The target is a bacterial Trm112 family protein.

Target sequence: MINEELLNIIVCPETKQDLVIAESNIVEKINTLIENGELLNRSKQKVTEKIDGGLIQKDDRKYLYPIRDEIPILLIDESIALEGVL

Starting minibinder sequence: SGKFKELMDAFRKKYGDKMADEFIEVLGDKHDKAKKVIDEIEDDEELNSKFIKFMETWHDRKNS

Predicted starting complex, target first:
């Protein structure tokens, strides 16, 4: 689980929106796509490592930033478009 | 001198001014909140460790 104090001090690096924890069904769908080798991030690179969770833009809900080992990966290029995942 | 400044100075010393300035831009408007939170609970080893790991992970992935 991501540290709550850390969550309170981060924003979407692209739009500066607040971030919220992704629902578990979204994380499960993303991990299924990763396992099948079917997921590309925003830089069009295949995502090969499963995620432990994600942070989603509070307002737009268009992109997810992975969480791995309780650390958010706040890089636009590694973010995952939720269009087509939902 | 607070804990946030100490952590950011160490990051700047290790990786240079450009990377440190870019990381501060990642925090955006919340860098003041980050300073307040980290300074207010500066003996919280878990938070400090997680923040360090967050900065290091960001740097490593940005420069991979």
């Amino acid at each position: 689980m991501i540290n709550e104090e850390l969550l309170n001090i981060i924003v979407c690096p692209e739009t500066k929106q607040d971030l919220v924890i992704a629902e578990s069904n979204i994380v499960e769908k993303i991990n299924t796509l990763i396992e099948n080798g079917e997921l590309l991030n925003r830089s069009k690179q295949k995502v090969t490592e499963k995620i432990d969770g994600g942070l989603i833009q509070k307002d737009d809900r268009k992109y997810l930033y992975p969480i791995r080992d309780e650390i958010p990966i706040l890089l636009i290029d590694e973010s995952i478009a939720l269009e087509g995942v939902l | 001198s607070g804990k946030f400044k100490e952590l950011m100075d160490a990051f700047r010393k290790k990786y240079g001014d450009k990377m440190a300035d870019e990381f501060i831009e990642v925090l955006g408007d919340k860098h003041d909140k980050a300073k307040k939170v980290i300074d207010e609970i500066e003996d919280d080893e878990e938070l400090n460790s997680k923040f360090i790991k967050f900065m290091e992970t960001w740097h490593d992935r940005k420069n991979s």

Every structure here is a computed model, and every verdict on binding is a prediction drawn from such models, not a measurement.

The first variant carries the binder mutation Lys62→Ile, which is predicted to destabilize the complex greatly. Lys62 sits near the end of helix 4 and rests against the target's Leu75. With isoleucine there, the binder has no reliable placement on the target. A hydrophobic residue beside a leucine looks reasonable, but a short, branched side chain may be a poor substitute for the long, flexible lysine. The starting design remains the parent sequence, the best so far, on which the next mutation is made.

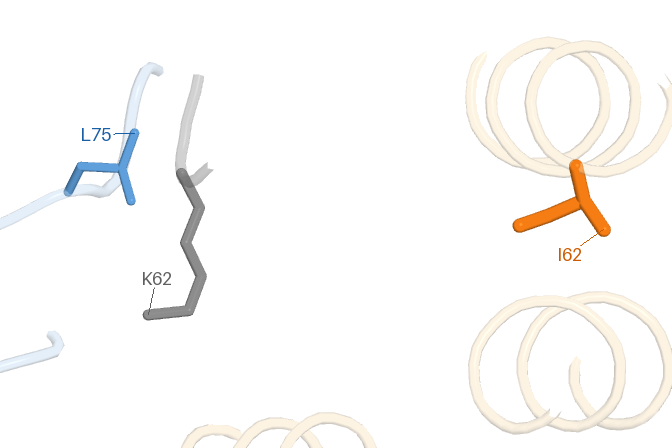
Lys62→Ile is overlaid on the parent's pose beside target Leu75, with the old side chain gray, the new one orange and the target blue. In every panel, a dashed line is a polar contact in that particular model; the description keeps to bonds found in a majority of the models.

Judged against the parent sequence, the Leu47→Tyr variant's predicted hold on the target is far looser. Leu47, in helix 4, lies against the target's Glu5, whereas the variant has no dependable bound arrangement. Tyrosine's larger, rigid ring probably fits badly in the space leucine occupies. Leucine stays.

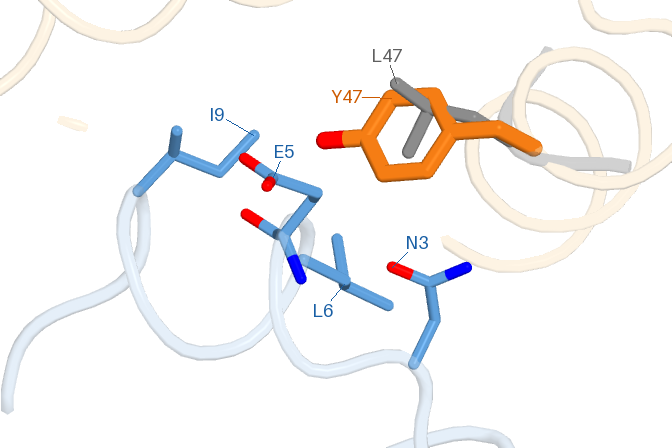
Leu47→Tyr is shown with target residues Asn3, Glu5, Leu6 and Ile9.

For Phe54→Tyr, the prediction is a large setback. Phe54 projects from helix 4 into a hydrophobic patch formed by the target's Leu6, Ile10, Ile71, Pro72 and Leu74. Tyrosine adds only a hydroxyl, yet the model can no longer place the binder with confidence. Burying a polar group without a hydrogen-bond partner is costly, which may be the trouble here. The mutation is dropped.

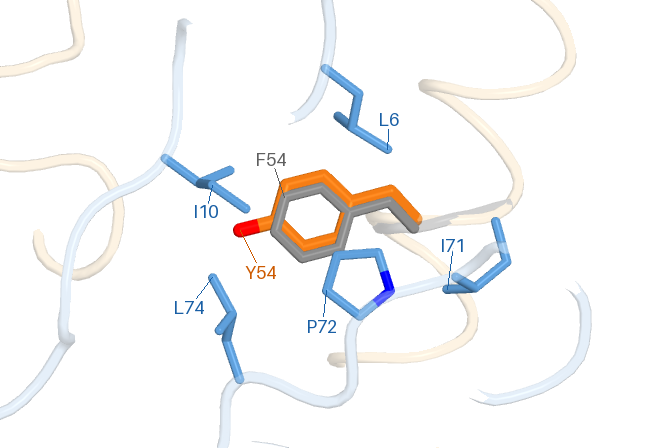
Phe54→Tyr is overlaid on the parent's pose among target Leu6, Ile10, Ile71, Pro72 and Leu74.

Lys30→Ile destabilizes the modelled complex. In helix 3, Lys30 uses both parts of its side chain: the hydrocarbon stem suits its contacts with the target's Ile9 and Val11, while the charged tip forms a salt bridge with target Asp18. It also hydrogen-bonds to the backbone of target Asn8. Isoleucine keeps no lasting contact with the target, presumably because it lacks both the reach and the charge. Lysine is retained.

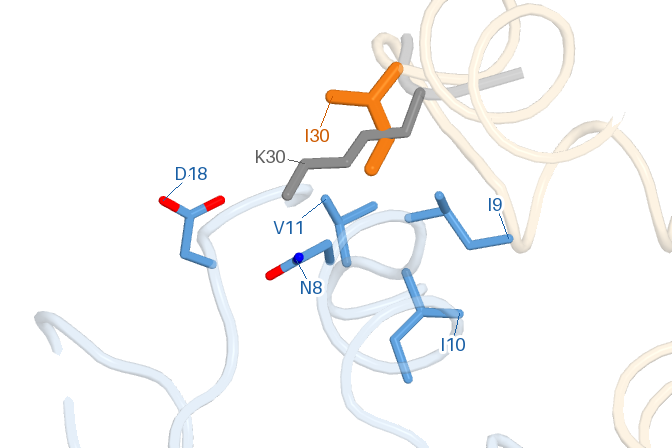
Lys30→Ile appears with target Asn8, Ile9, Ile10, Val11 and Asp18.

Compared with the parent sequence, the Ile41→Asn variant is predicted to hold the target more firmly. Ile41 lies in a binder loop and only grazes the target's Glu5, and asparagine makes no persistent contact. Elsewhere, binder Glu46 comes near target Glu70, a pairing of like charges that hardly explains a gain. A polar residue may simply suit this loop better. Asn41 becomes part of the parent sequence.

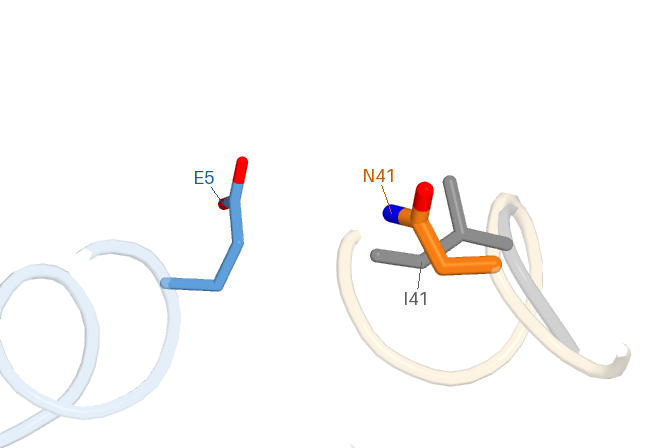
Ile41→Asn is shown near target Glu5.

Arg61→Asn amounts to a large predicted setback. From helix 4, Arg61 forms salt bridges with the target's Glu49 and Glu78 and lies along its Ile73, Leu75 and Glu78, although it also sits near the positive target Arg68. The asparagine variant finds no convincing position on the target. Short and neutral, asparagine probably supplies neither the charge pairing nor the extended packing, so arginine stays.

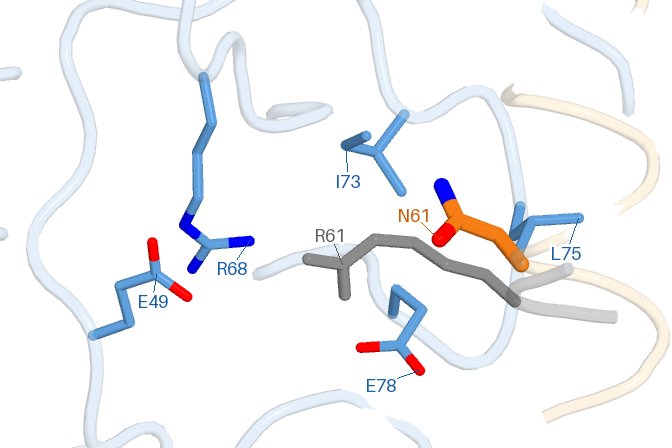
Arg61→Asn is drawn with target Glu49, Arg68, Ile73, Leu75 and Glu78.

Ile38→Leu leaves the predicted stability of the complex about unchanged. Neither residue at this helix 3 position makes a consistent contact with the target. The two are equal in size and similarly hydrophobic, so a neutral result is easy to rationalize. The parent sequence keeps Ile38.

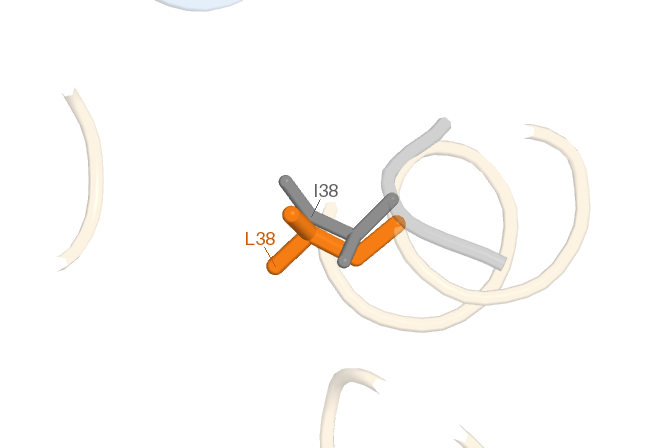
Ile38→Leu is shown with no target residue close enough to draw.

Against the parent sequence, the Leu27→Met variant's computed hold is much looser. Leu27, in helix 2, only brushes the target's Ile9 and Val11, yet with methionine the binder has no well-defined placement. Such light contacts do not explain so large a loss, though leucine may help support the binder's own fold. The variant is set aside.

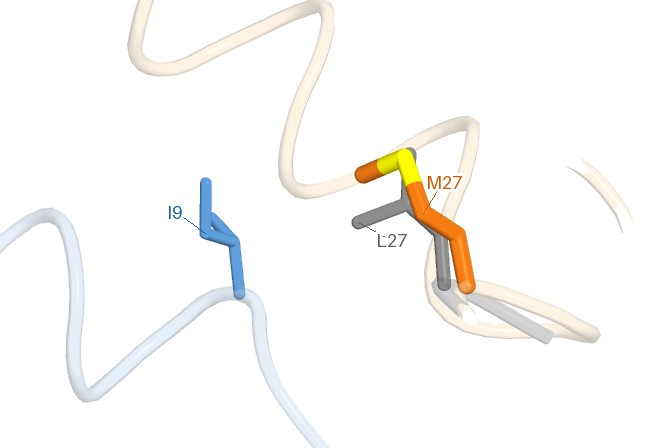
Leu27→Met is overlaid on the parent's pose next to target Ile9.

For Gly2→Asp, the prediction is an improvement. This position is in the loop at the binder's N terminus, and neither residue engages the target. The one contact change is that binder Val26 stops packing against target Leu74, so the contacts do not account for the gain. Aspartate can stabilize the beginning of a helix, which is one possible reason. Asp2 is carried forward with Asn41.

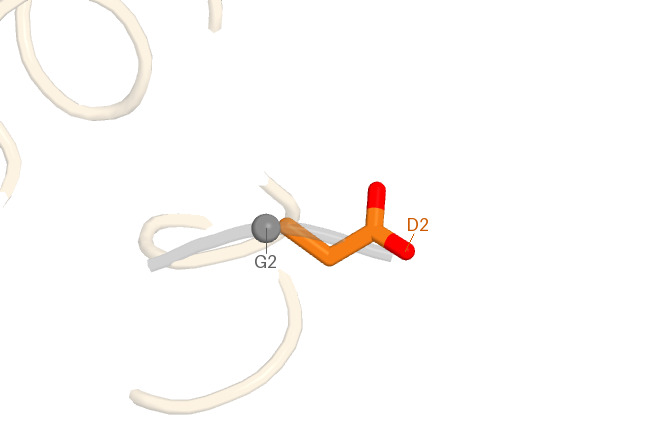
Gly2→Asp is shown with no target residue within drawing distance.

Val26→Leu is predicted to stabilize the complex. In the parent sequence, this helix 2 valine only skims the target's Val11, Lys16 and Leu74, whereas leucine settles against target Pro13. Leucine reaches farther and is also more comfortable in a helix, and either property could help. The gain comes even though binder Arg61 loses its salt bridge to target Glu49. Leu26 joins the parent sequence.

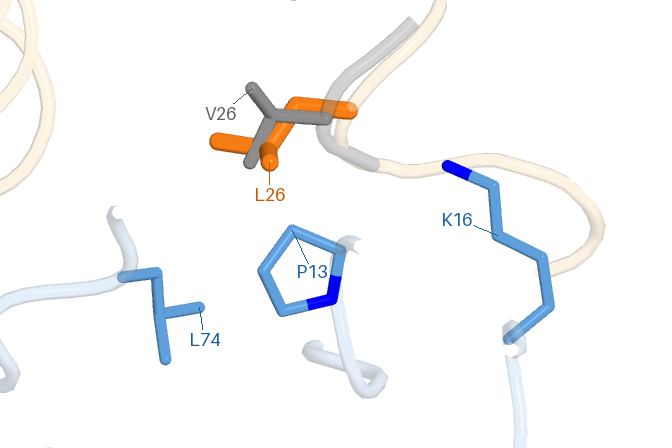
Val26→Leu appears with target Pro13, Lys16 and Leu74.

The Glu25→Asp variant's predicted hold is neither clearly firmer nor looser than that of the parent sequence. Both residues, in helix 2, hydrogen-bond to the target's Lys16 through their backbone. Shortening the side chain preserves that bond and the negative charge, which likely explains the indifference. Glu25 stays.

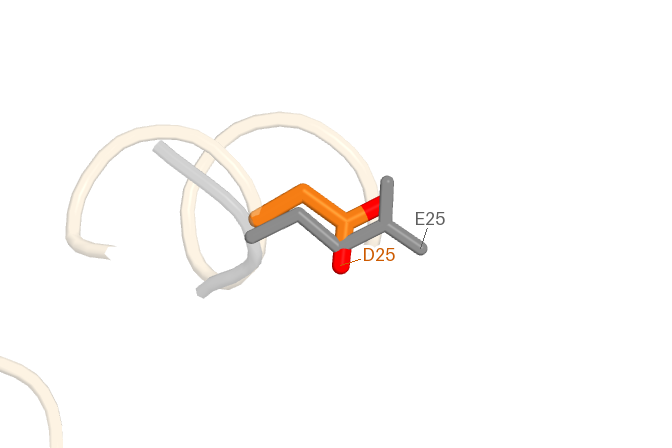
Glu25→Asp is shown with no target residue near enough to be drawn.

Thr57→Trp comes out as a large computed setback. Thr57, in helix 4, fits against the target's Ile71, and the tryptophan variant yields no trustworthy bound structure. Position 57 lies between Phe54 and Arg61 on the binding face of the helix, where a bulky indole ring could hold the two surfaces apart. Threonine is kept.

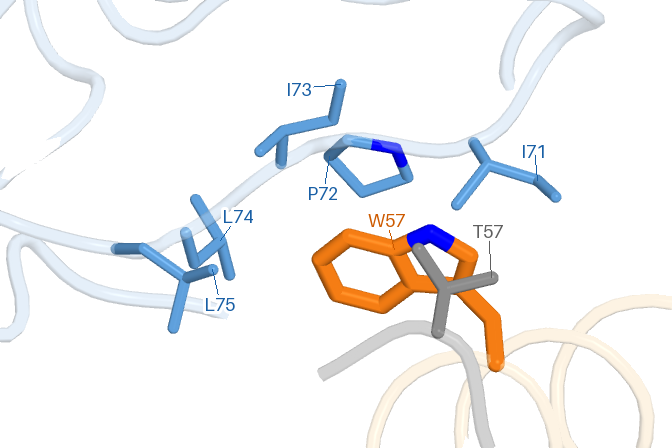
Thr57→Trp is drawn with target Ile71, Pro72, Ile73, Leu74 and Leu75.

Phe54→Val is predicted to destabilize the complex. In the current parent sequence, Phe54 contacts the target's Leu6, Ile10, Pro72 and Leu74, of which valine reaches only Leu6 and Pro72. New contacts appear elsewhere: the backbone of binder Leu26 hydrogen-bonds to target Lys16, binder Ile38 meets target Ile9, and binder Leu47 meets target Leu6. These apparently do not make up the loss. Together with the tyrosine variant, this suggests that the site needs a side chain both large and fully nonpolar. Phe54 remains.

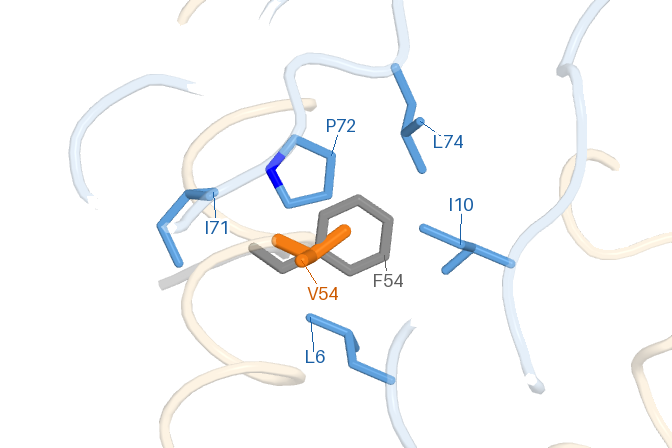
Phe54→Val is shown among target Leu6, Ile10, Ile71, Pro72 and Leu74.

Judged against the parent sequence, the Val37→Gly variant's modelled grip is far looser. Val37, in helix 3, presses against the target's Glu5 and Ile9, while glycine retains only a faint contact with Glu5. Removing the side chain takes away hydrophobic packing, and glycine also tends to weaken helices, so both effects may contribute. Valine stays.

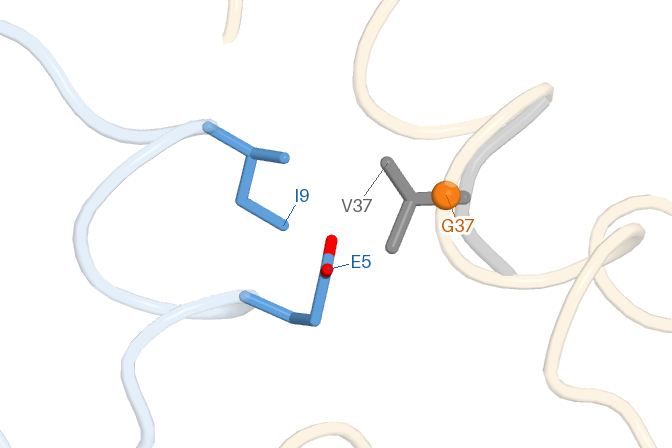
Val37→Gly appears beside target Glu5 and Ile9.

For Leu26→Met, the prediction is a setback. Methionine rests on the target's Pro13 as leucine does, and binder Lys30 even gains a hydrogen bond to the backbone of target Asn8, so the contacts leave the loss unexplained. One reading of this position is that valine is too short, while methionine has the reach but is more flexible and costs more to fix in place. Leu26 is retained.

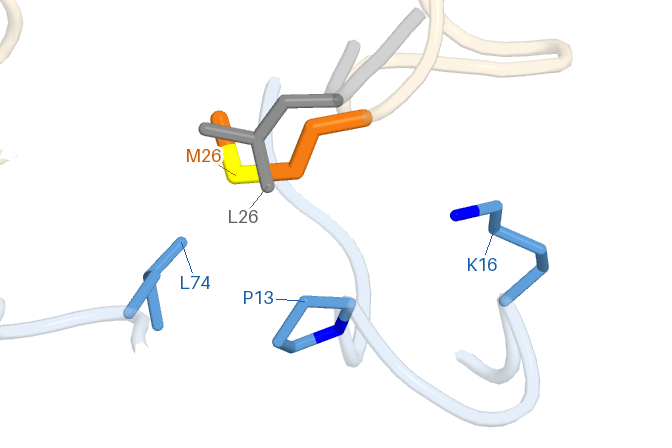
Leu26→Met is drawn with target Pro13, Lys16 and Leu74.

Lys50→Trp leaves the modelled complex about as stable as before. Lys50, in helix 4, lies against the target's Glu70 and forms a salt bridge with it. Tryptophan instead hydrogen-bonds to that residue's backbone and spreads over target Ile2, Leu6, Ile9, Ile71 and Pro72. Meanwhile, binder Leu47, Phe51 and Phe54 lose their contacts with target Glu5, Ile9 and Leu6, respectively. The new ring seems to gain its packing at its neighbors' expense, a reminder to judge the whole interface. The parent sequence keeps Lys50.

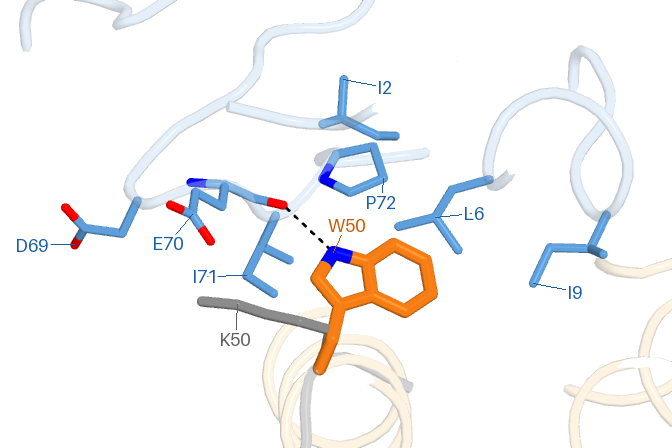
Lys50→Trp is shown with target Ile2, Leu6, Ile9, Asp69, Glu70, Ile71 and Pro72.

Relative to the parent sequence, the Phe51→Tyr variant is expected to hold the target far more loosely. Both rings at this helix 4 position contact the target's Ile9, so the contacts alone offer no explanation. As at position 54, the added hydroxyl may land in nonpolar surroundings, either at the interface or inside the binder. Phenylalanine stays.

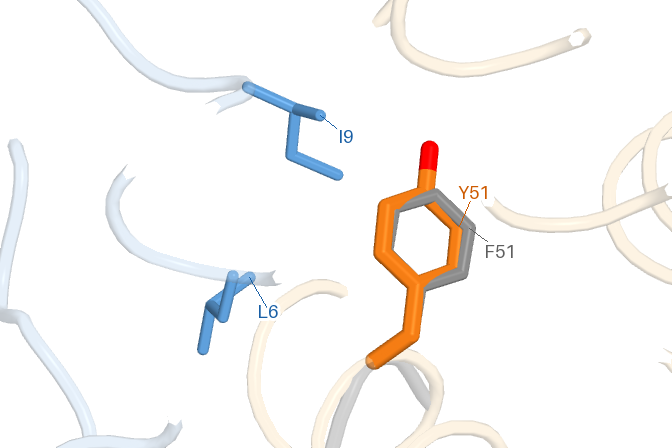
Phe51→Tyr appears with target Leu6 and Ile9.

Leu27→Met, now made in a parent sequence that includes Asp2 and Leu26, is a predicted setback. The loss is milder than before, and this time methionine lightly touches the target's Ile9 and Val11, just as leucine does. The contacts again give no reason, but losses in two backgrounds suggest that leucine's shape matters to the binder's internal packing. Leu27 is kept.

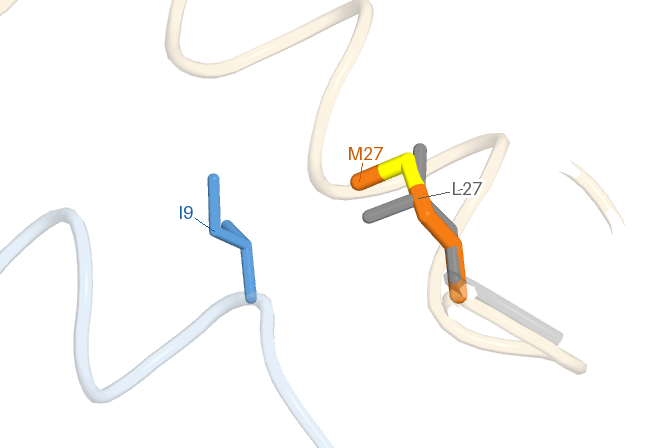
Leu27→Met is shown next to target Ile9.

Lys53→Trp is predicted to destabilize the complex severely. Lys53, in helix 4, leans on the target's Ile71, and with tryptophan the binder's position becomes uncertain. Lysine can offer its stem for packing while bending its tip toward water, whereas a rigid indole probably needs more room than this site has. The same substitution fares similarly at binder position 57, which faces the same isoleucine. Lysine stays.

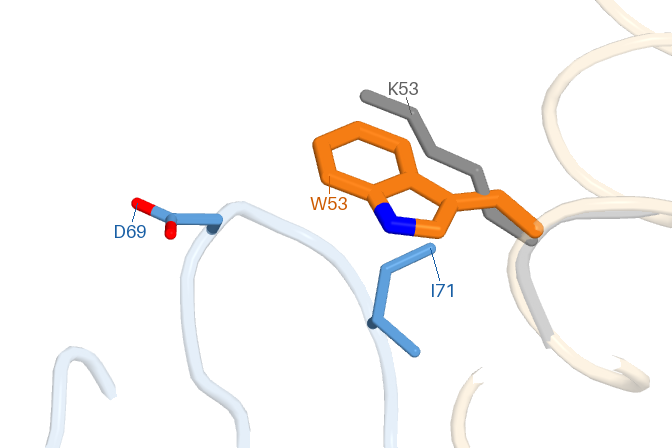
Lys53→Trp is drawn with target Asp69 and Ile71.

The best design overall is Gly2→Asp/Val26→Leu/Ile41→Asn. It is predicted to bind far better than the starting design, and its interface is modelled with confidence.

Final sequence: SDKFKELMDAFRKKYGDKMADEFIELLGDKHDKAKKVIDENEDDEELNSKFIKFMETWHDRKNS

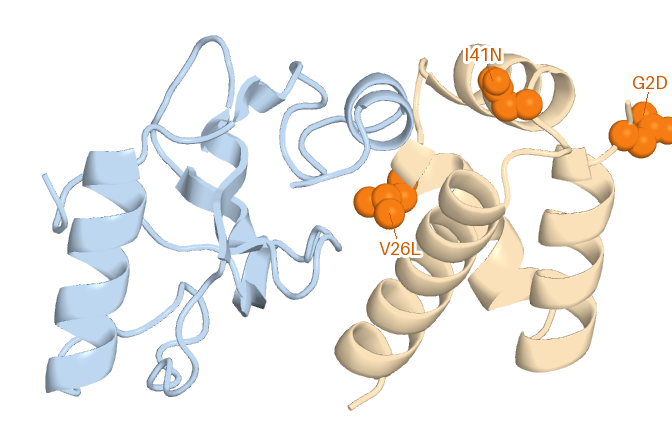
The final complex is shown with the target pale blue, the binder pale orange and the side chains that differ from the start as orange spheres.

Against this target, the predictions favor a closely fitted nonpolar center. Binder position 54 does best with phenylalanine, which covers the target's Leu6, Ile10, Pro72 and Leu74. Binder Val37 and Phe51, alongside the untested Ala34, supply hydrophobic contact with target Ile9. At position 26, facing target Pro13, leucine is preferred to valine or methionine.

Around that center, the predictions favor long, positively charged side chains that can also pack. Binder Lys30 pairs with target Asp18 and binder Arg61 with target Glu78, while binder Lys53 and Lys62 rest on target Ile71 and Leu75, respectively. Position 50 accepts either lysine's salt bridge or tryptophan's broader packing, and positions 25 and 38 tolerate conservative changes. In the binder's loops, Asp2 and Asn41 are favored although neither steadily touches the target.

The changes to avoid, on these predictions, are hydroxyls on the binder's rings at 51 and 54, bulky aromatics at 47, 53 and 57, shorter side chains at 30, 37, 54, 61 and 62, and methionine in place of leucine at 26 or 27.